# A minibinder against a short-chain dehydrogenase

The target was a short-chain dehydrogenase from Saliniramus fredricksonii, possibly a single domain of it. Its site comprised a beta strand flanked by helices and loops.

Target sequence: MAEFAGRAGGIDAVFAKAGMGLSAPGTDAGDPEEWERMVRVNVLGVLWTVKAAMPHLKQRVGHLLLTGSAAGRRHIPGSVYGASKWFVHGYGGNLSEEMKLFGGRCTIIAPGMVDTPFFDEPKPDKLKPEDVARAALFALDSDPRCGVNEIFLMPTQ

Starting 64-residue minibinder: MPRANRALKLLTEDELEDLDDDDDDGLIFLDFRRLARGTWRLYPFRFEDDDDIYVFVFKRKPRR

Here is the predicted structure of the unmutated complex.
């Protein structure tokens, strides 16, 4: 990241898009090794991304985006994955306050179910990847005076 | 020891096309690039020691 920022004349925004689900819900059926990988991606991956990005965002008075989830706003039985998203929502709110000290912004994009190629069958009534991208662009394109702190998206079905 | 400043690698077009086949992050990135073409330049990064952690970096294009 530092080498790229030097060549490019800085970085204006960073989106920590990492996310990993779990194959089985609940404590009894959960695989501790899969849990470790999920925490590494969803929690540590966010921390590592922000650690790498923050100096450059300070320099440019930039914008940080994080991937939340509907699962990070509700208590869902068996959702160890959801706990990792509660972390993202808590950290993102704290980051918004931290980044205000230099005029920067942090936005959480929190979608419900998104139709992706990982499903055994299409989910045509759910969100599309472009819905997530459009929400993030709305925040990115907002005037710097406007802190868009969270965009929550749900499918209508 | 924690690896606080882990190395990030810029993905090639071939690596990005592989994501499009396997991962919703690839699909979201391509939609971003398409939708933001007039306003933002997007650069996909990955942590070198963890294949599942992607970072999208944005540079604002000059205003017309």
């Amino acid at each position: 990241m530092a080498e790229f920022a030097g060549r490019a004349g800085g970085i204006d925004a960073v989106f920590a898009k990492a996310g990993m689900g779990l194959s089985a819900p609940g404590t009894d059926a959960g695989d501790p090794e899969e849990w470790e990988r999920m925490v590494r991606v969803n929690v540590l991956g966010v921390l590592w991304t922000v650690k790498a990005a923050m100096p450059h965002l300070k320099q440019r008075v930039g914008h940080l985006l994080l991937t939340g989830s509907a699962a990070g706003r509700r208590h869902i039985p068996g959702s160890v994955y959801g706990a990792s998203k509660w972390f993202v929502h808590g950290y993102g709110g704290n980051l918004s306050e931290e980044m205000k000290l230099f005029g920067g912004r942090c936005t959480i994009i929190a979608p419900g179910m998104v139709d992706t190629p990982f499903f055994d069958e299409p989910k045509p009534d759910k969100l599309k990847p472009e819905d997530v991208a459009r929400a993030a662009l709305f925040a990115l394109d907002s005037d710097p005076r406007c802190g868009v702190n969270e965009i929550f998206l749900m499918p209508t079905q | 020891m924690p690896r606080a400043n882990r190395a990030l690698k810029l993905l090639t077009e071939d690596e990005l096309e592989d994501l499009d086949d396997d991962d919703d992050d690839g699909l979201i990135f391509l939609d971003f690039r398409r939708l933001a073409r007039g306003t933002w330049r997007l650069y996909p990064f990955r942590f070198e020691d963890d294949d599942d952690i992607y970072v999208f970096v944005f540079k604002r294009k000059p205003r017309r």

All structures and outcomes here were computed, and none was tested experimentally.

## The strand pairing and its surroundings

The first step changed binder Phe45 to Glu, Asp49 to Asn and Phe58 to His. The variant ranked far below the starting design for predicted binding and was dropped. Phe45 had rested on target Phe4, and Phe58 on target Ala13, Phe15 and Leu140, while Asp49 only grazed the site. Polar replacements may have spoiled that packing, but no reliable complex emerged to show it.

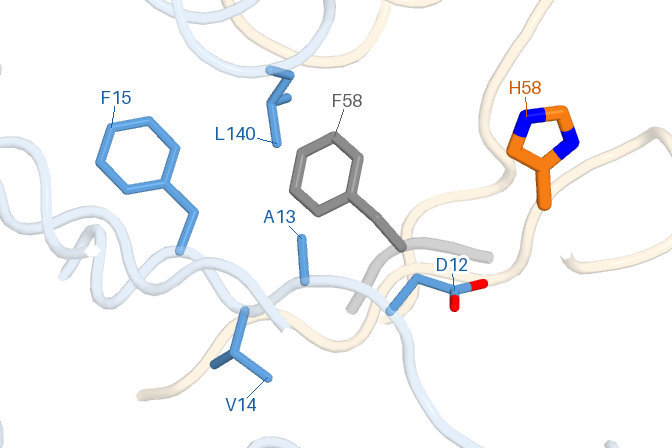
Phe58 to His, overlaid on the earlier pose near target Ala13, Phe15 and Leu140, with the old side chain gray, the new orange and target residues blue. These views use one predicted model apiece and draw its polar contacts as dashes; the discussion ignores those that don't recur across predictions.

Next came Arg6 to Phe, Leu8 to Tyr and Arg60 to Asp. This variant was a far weaker predicted binder, could not be placed confidently and was discarded. Binder Arg6 and Leu8 had touched target Trp48 and Met1, respectively, while binder Arg60 hydrogen-bonded to target Asp12 and Leu140. No single edit could be blamed.

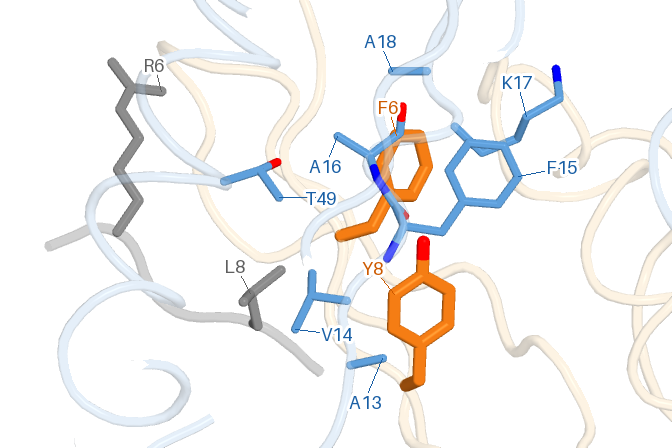
Leu8 to Tyr and Arg6 to Phe, overlaid on the earlier pose, with target Ala13 through Ala18 and Thr49.

Following Tyr54 to His, the modelled complex was about equally stable, and the edit was not kept. Both residues paired with target Lys17 through the backbone, which probably made the side chain secondary.

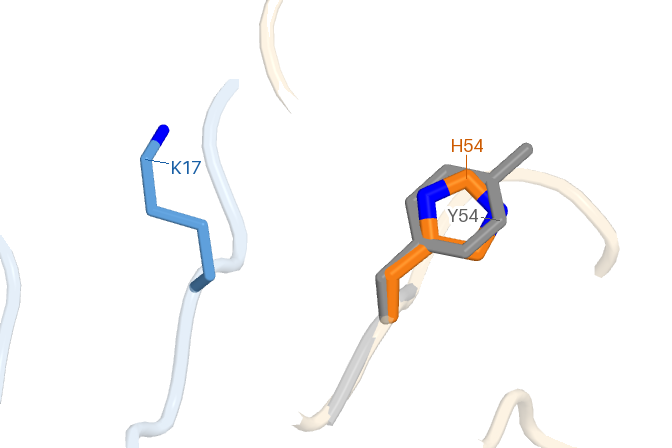
Tyr54 to His beside target Lys17.

With Asp22 to Met, Asp25 to Tyr and Ile53 to Asp, the starting design remained the better predicted binder. Binder Met22 made no lasting contact, and Tyr25 traded a salt bridge with target Lys17 for a hydrogen bond to its backbone. Asp53 lost isoleucine's packing against target Val41, Gly45 and Trp48, a nonpolar patch probably ill suited to a charge.

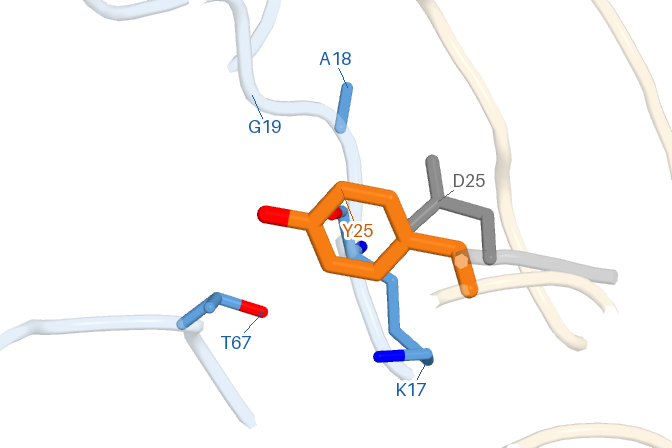
Asp25 to Tyr near target Lys17, Ala18 and Gly19.

The variant with Asp25 to Met and Ile53 to Met was predicted to bind less strongly than the starting design and was set aside. Binder Met25 touched target Lys17 without the salt bridge, while Met53 retained isoleucine's partners. Either the lost charge or methionine's flexibility might have been responsible.

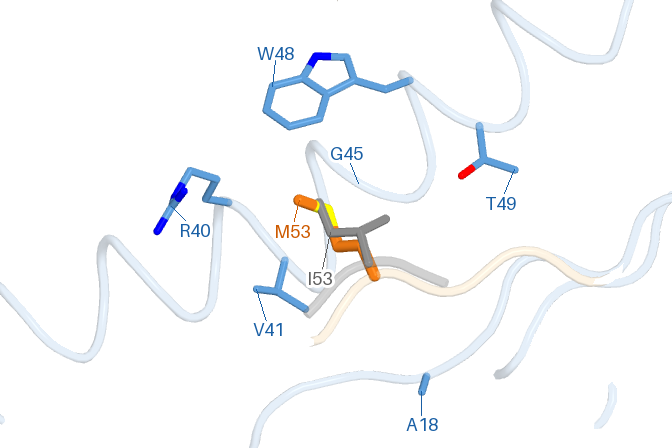
Ile53 to Met near target Val41, Gly45 and Trp48.

Ile28 to Leu, Ile53 to Val and Lys59 to Glu together ranked about level for predicted binding and were not adopted. Binder Leu28 additionally reached target Ala133, the shorter Val53 lost target Trp48, and Glu59 exchanged contact with target Ala8 for a salt bridge to target Arg7. Gains and losses may have cancelled.

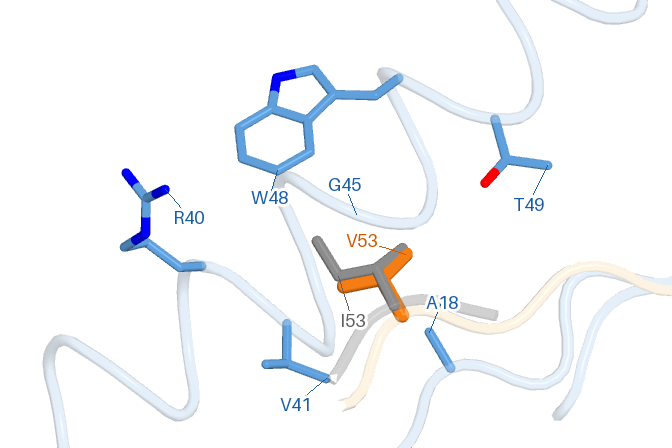
Ile53 to Val near target Val41, Gly45 and Trp48.

## The flanking helices

The variant with Leu27 to Arg, Phe47 to Tyr and Tyr54 to His was a stronger predicted binder and became the best design so far. Binder Phe47 had packed against target Trp48 and Thr49; tyrosine, with its added hydroxyl, instead hydrogen-bonded to that threonine's side chain and backbone. Arg27 kept target Pro129 but lost Pro117, and His54 preserved the strand pairing. Since His54 alone had been neutral, the gain probably involved Arg27, Tyr47 or both.

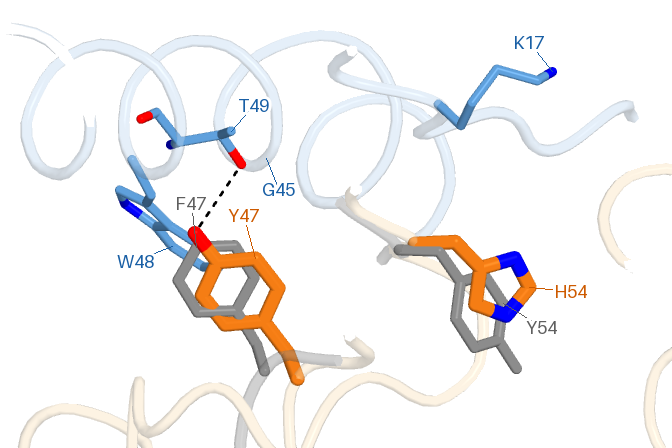
Tyr54 to His and Phe47 to Tyr with target Lys17, Trp48 and Thr49.

After Asp31 to Ala and Phe32 to Leu, the modelled complex was more stable, and both edits were carried forward. Binder Asp31 had hydrogen-bonded to the backbone of target Glu130, but brought like charges together. Alanine packed against target Pro129 and Glu130, plausibly relieving repulsion. Leu32 retained target Phe15, Ala133 and Leu137 while losing Ala136. Neither edit was tested alone.

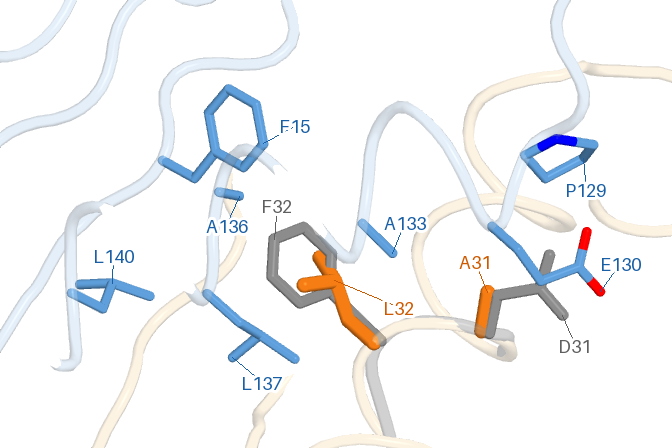
Phe32 to Leu and Asp31 to Ala with target Phe15, Glu130, Ala133 and Leu137.

## The binder's loops and the target's amino-terminal patch

With Arg3 to Pro and Asp50 to Glu, the best design so far was roughly matched in predicted binding and stayed in place. Binder position 3 had no persistent contact either way. Glu50 added packing against target Arg40 and conserved the salt bridge, suggesting that either acid served.

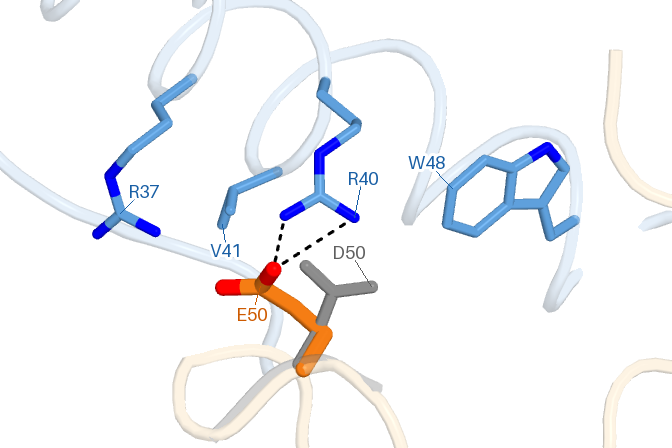
Asp50 to Glu near target Arg37 and Arg40.

The Phe45 to Tyr variant was expected to bind about as strongly as the best design so far and was not retained. The ring still lay against target Phe4, and new hydrogen bonds reached the backbone of target Ala5 and Arg7. These perhaps only repaid the cost of taking the hydroxyl out of water.

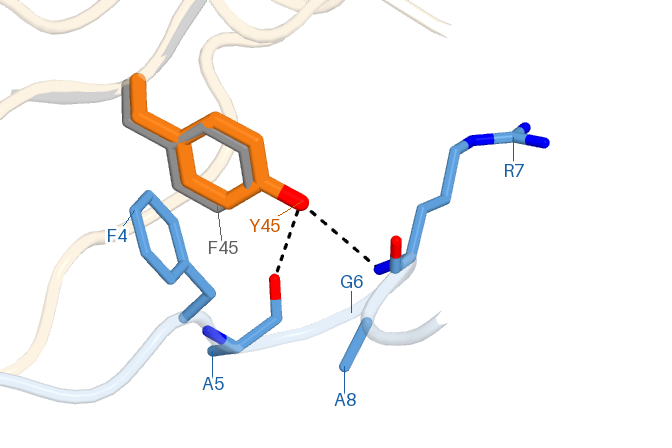
Phe45 to Tyr with target Phe4, Ala5 and Arg7.

Against the best design so far, Val57 to Glu ranked far lower for predicted binding and was rejected. Binder Val57 had nestled against target Phe4 and Ile11, and the variant had no dependable bound position. The likely cause was a charge forced into a hydrophobic contact in the middle of the pairing strand.

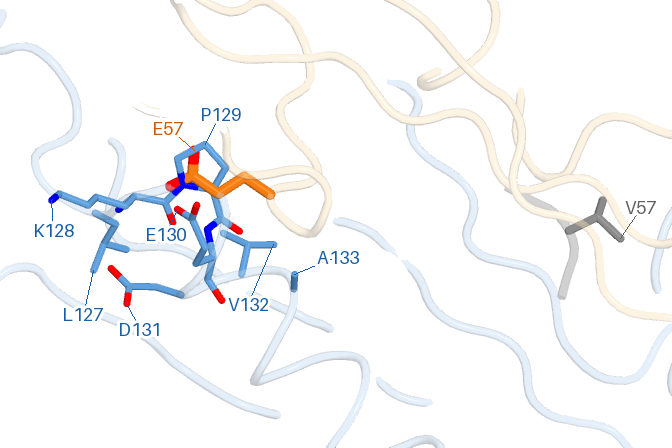
Val57 to Glu, overlaid on the earlier pose, with target Leu127 through Ala133.

Combining Arg3 to Pro, Thr39 to Arg and Asp50 to Glu gave a roughly equivalent predicted binder, which was not kept. Binder Arg39 formed a salt bridge with target Asp141, which threonine had only brushed, and Glu50 paired with target Arg37 and Arg40. Pro3 remained disengaged. Water may have screened these loop charges enough to limit their value.

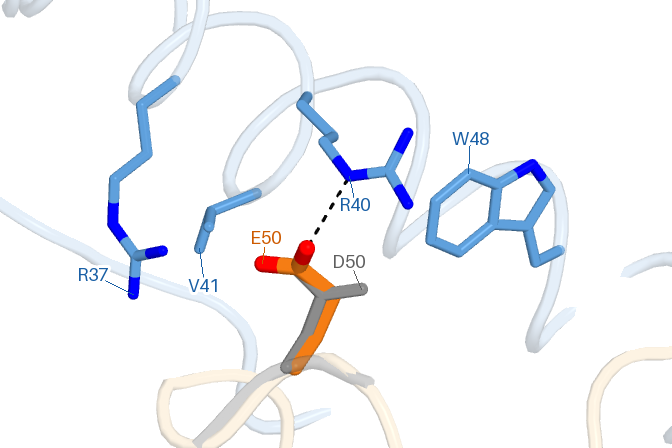
Asp50 to Glu with target Arg37, Arg40, Val41 and Trp48.

## The binder's helices and sheet

Following Asp20 to Ala, the computed complex was more stable, and this variant became the best design so far. Neither residue, in the binder's first helix, steadily touched the target, although nearby binder Asp24 gained packing against target Thr116. The contacts did not clearly explain the result; alanine may have steadied the helix or eased repulsion within an acidic stretch.

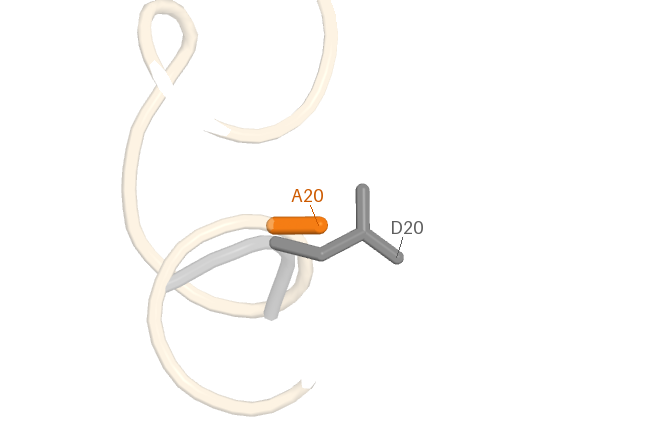
Asp20 to Ala, with no target residue close enough to be drawn.

With Thr39 to Arg, Ile53 to Val and Lys59 to Glu, the best design so far was about equalled in predicted binding and kept its place. Binder Arg39 again paired with target Asp141, and Glu59 moved its hydrogen bond from the backbone of target Ala8 to that of Gly9. Val53 lost target Trp48, but binder Tyr47 and Asp50 picked it up, possibly compensating.

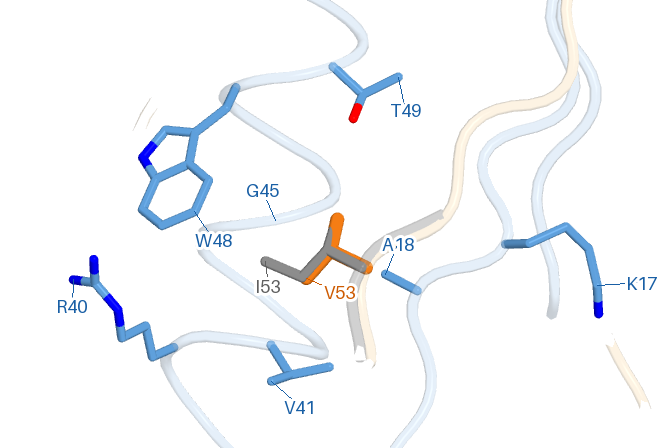
Ile53 to Val with target Ala18, Val41, Gly45 and Trp48.

The next step made Tyr43 to Asp, Phe45 to Tyr and Ile53 to Val. The variant was predicted to bind about as strongly and was left behind. Binder Asp43 gave up target Phe4, and Val53 again lost target Trp48. Binder Tyr45 and, newly, Leu8 still covered that phenylalanine, which may have made the ring at position 43 dispensable.

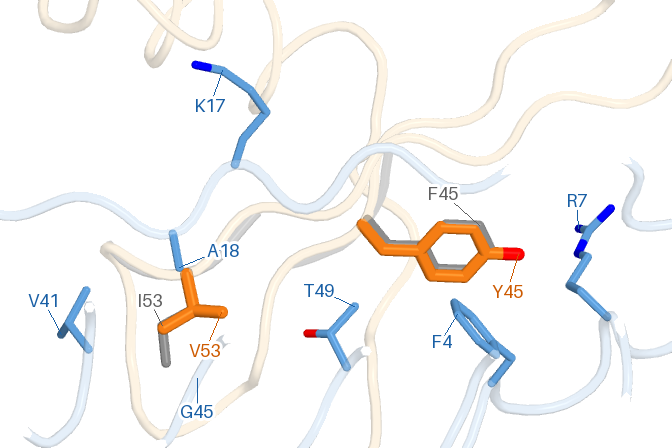
Ile53 to Val and Phe45 to Tyr with target Phe4, Val41 and Gly45.

Lys59 to Glu alone ranked about level for predicted binding and was not adopted. Its hydrogen bond again shifted from the backbone of target Ala8 to that of Gly9. Tolerance of a reversal suggested that charge mattered little here.

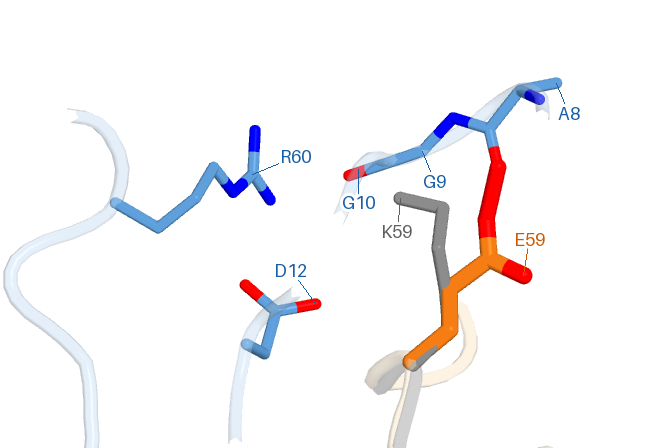
Lys59 to Glu near target Ala8, Gly9 and Gly10.

The variant with Asp25 to Arg, Tyr47 to Val and Asp50 to Glu was a comparable predicted binder and was not taken forward. Binder Arg25 replaced the salt bridge with hydrogen bonds to the backbone of target Lys17 and Gly19. Val47 lost the bonds to target Thr49, while Glu50 still paired with target Arg40. Neither Asp25 nor Tyr47 therefore appeared indispensable, at least in this combination.

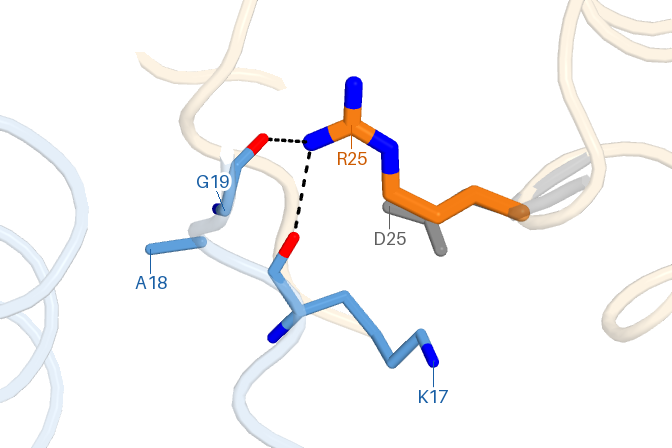
Asp25 to Arg near target Lys17, Ala18 and Gly19.

## The whole interface

The best design overall carried Asp20 to Ala, Leu27 to Arg, Asp31 to Ala, Phe32 to Leu, Phe47 to Tyr and Tyr54 to His. It ranked far above the start for predicted binding, with a confidently modelled interface.

Final sequence: MPRANRALKLLTEDELEDLADDDDDGRIFLALRRLARGTWRLYPFRYEDDDDIHVFVFKRKPRR

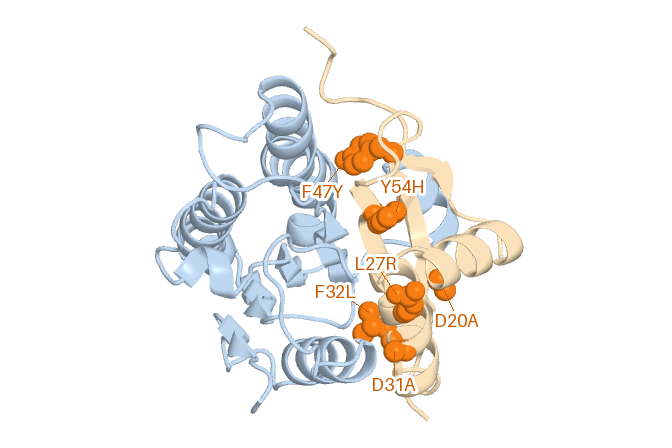
The final complex, with the target pale blue, the binder pale orange and side chains that differ from the start as orange spheres.

The predictions favored a binder strand paired through the backbone at positions 54, 56 and 58 with the target strand from Asp12 to Lys17. Hydrophobic side chains supported it: binder Val57 against target Phe4 and Ile11, binder Phe56 and Phe58 against target Phe15, and a branched Ile or Val at 53 against target Val41. Alongside, the favored helix offered nonpolar residues at binder positions 28, 31 and 32, with no acid facing target Glu130, and alanine was preferred to aspartate at binder position 20.

Binder position 45 accepted Phe or Tyr, 50 either acid, 54 Tyr or His, and 59 either charge, while extra loop salt bridges brought no evident gain. The clearest thing to avoid was an acid in the hydrophobic contact at position 57. Combined edits suggested similar caution about acids at 45, 53 and 60, methionine at 53 and histidine at 58.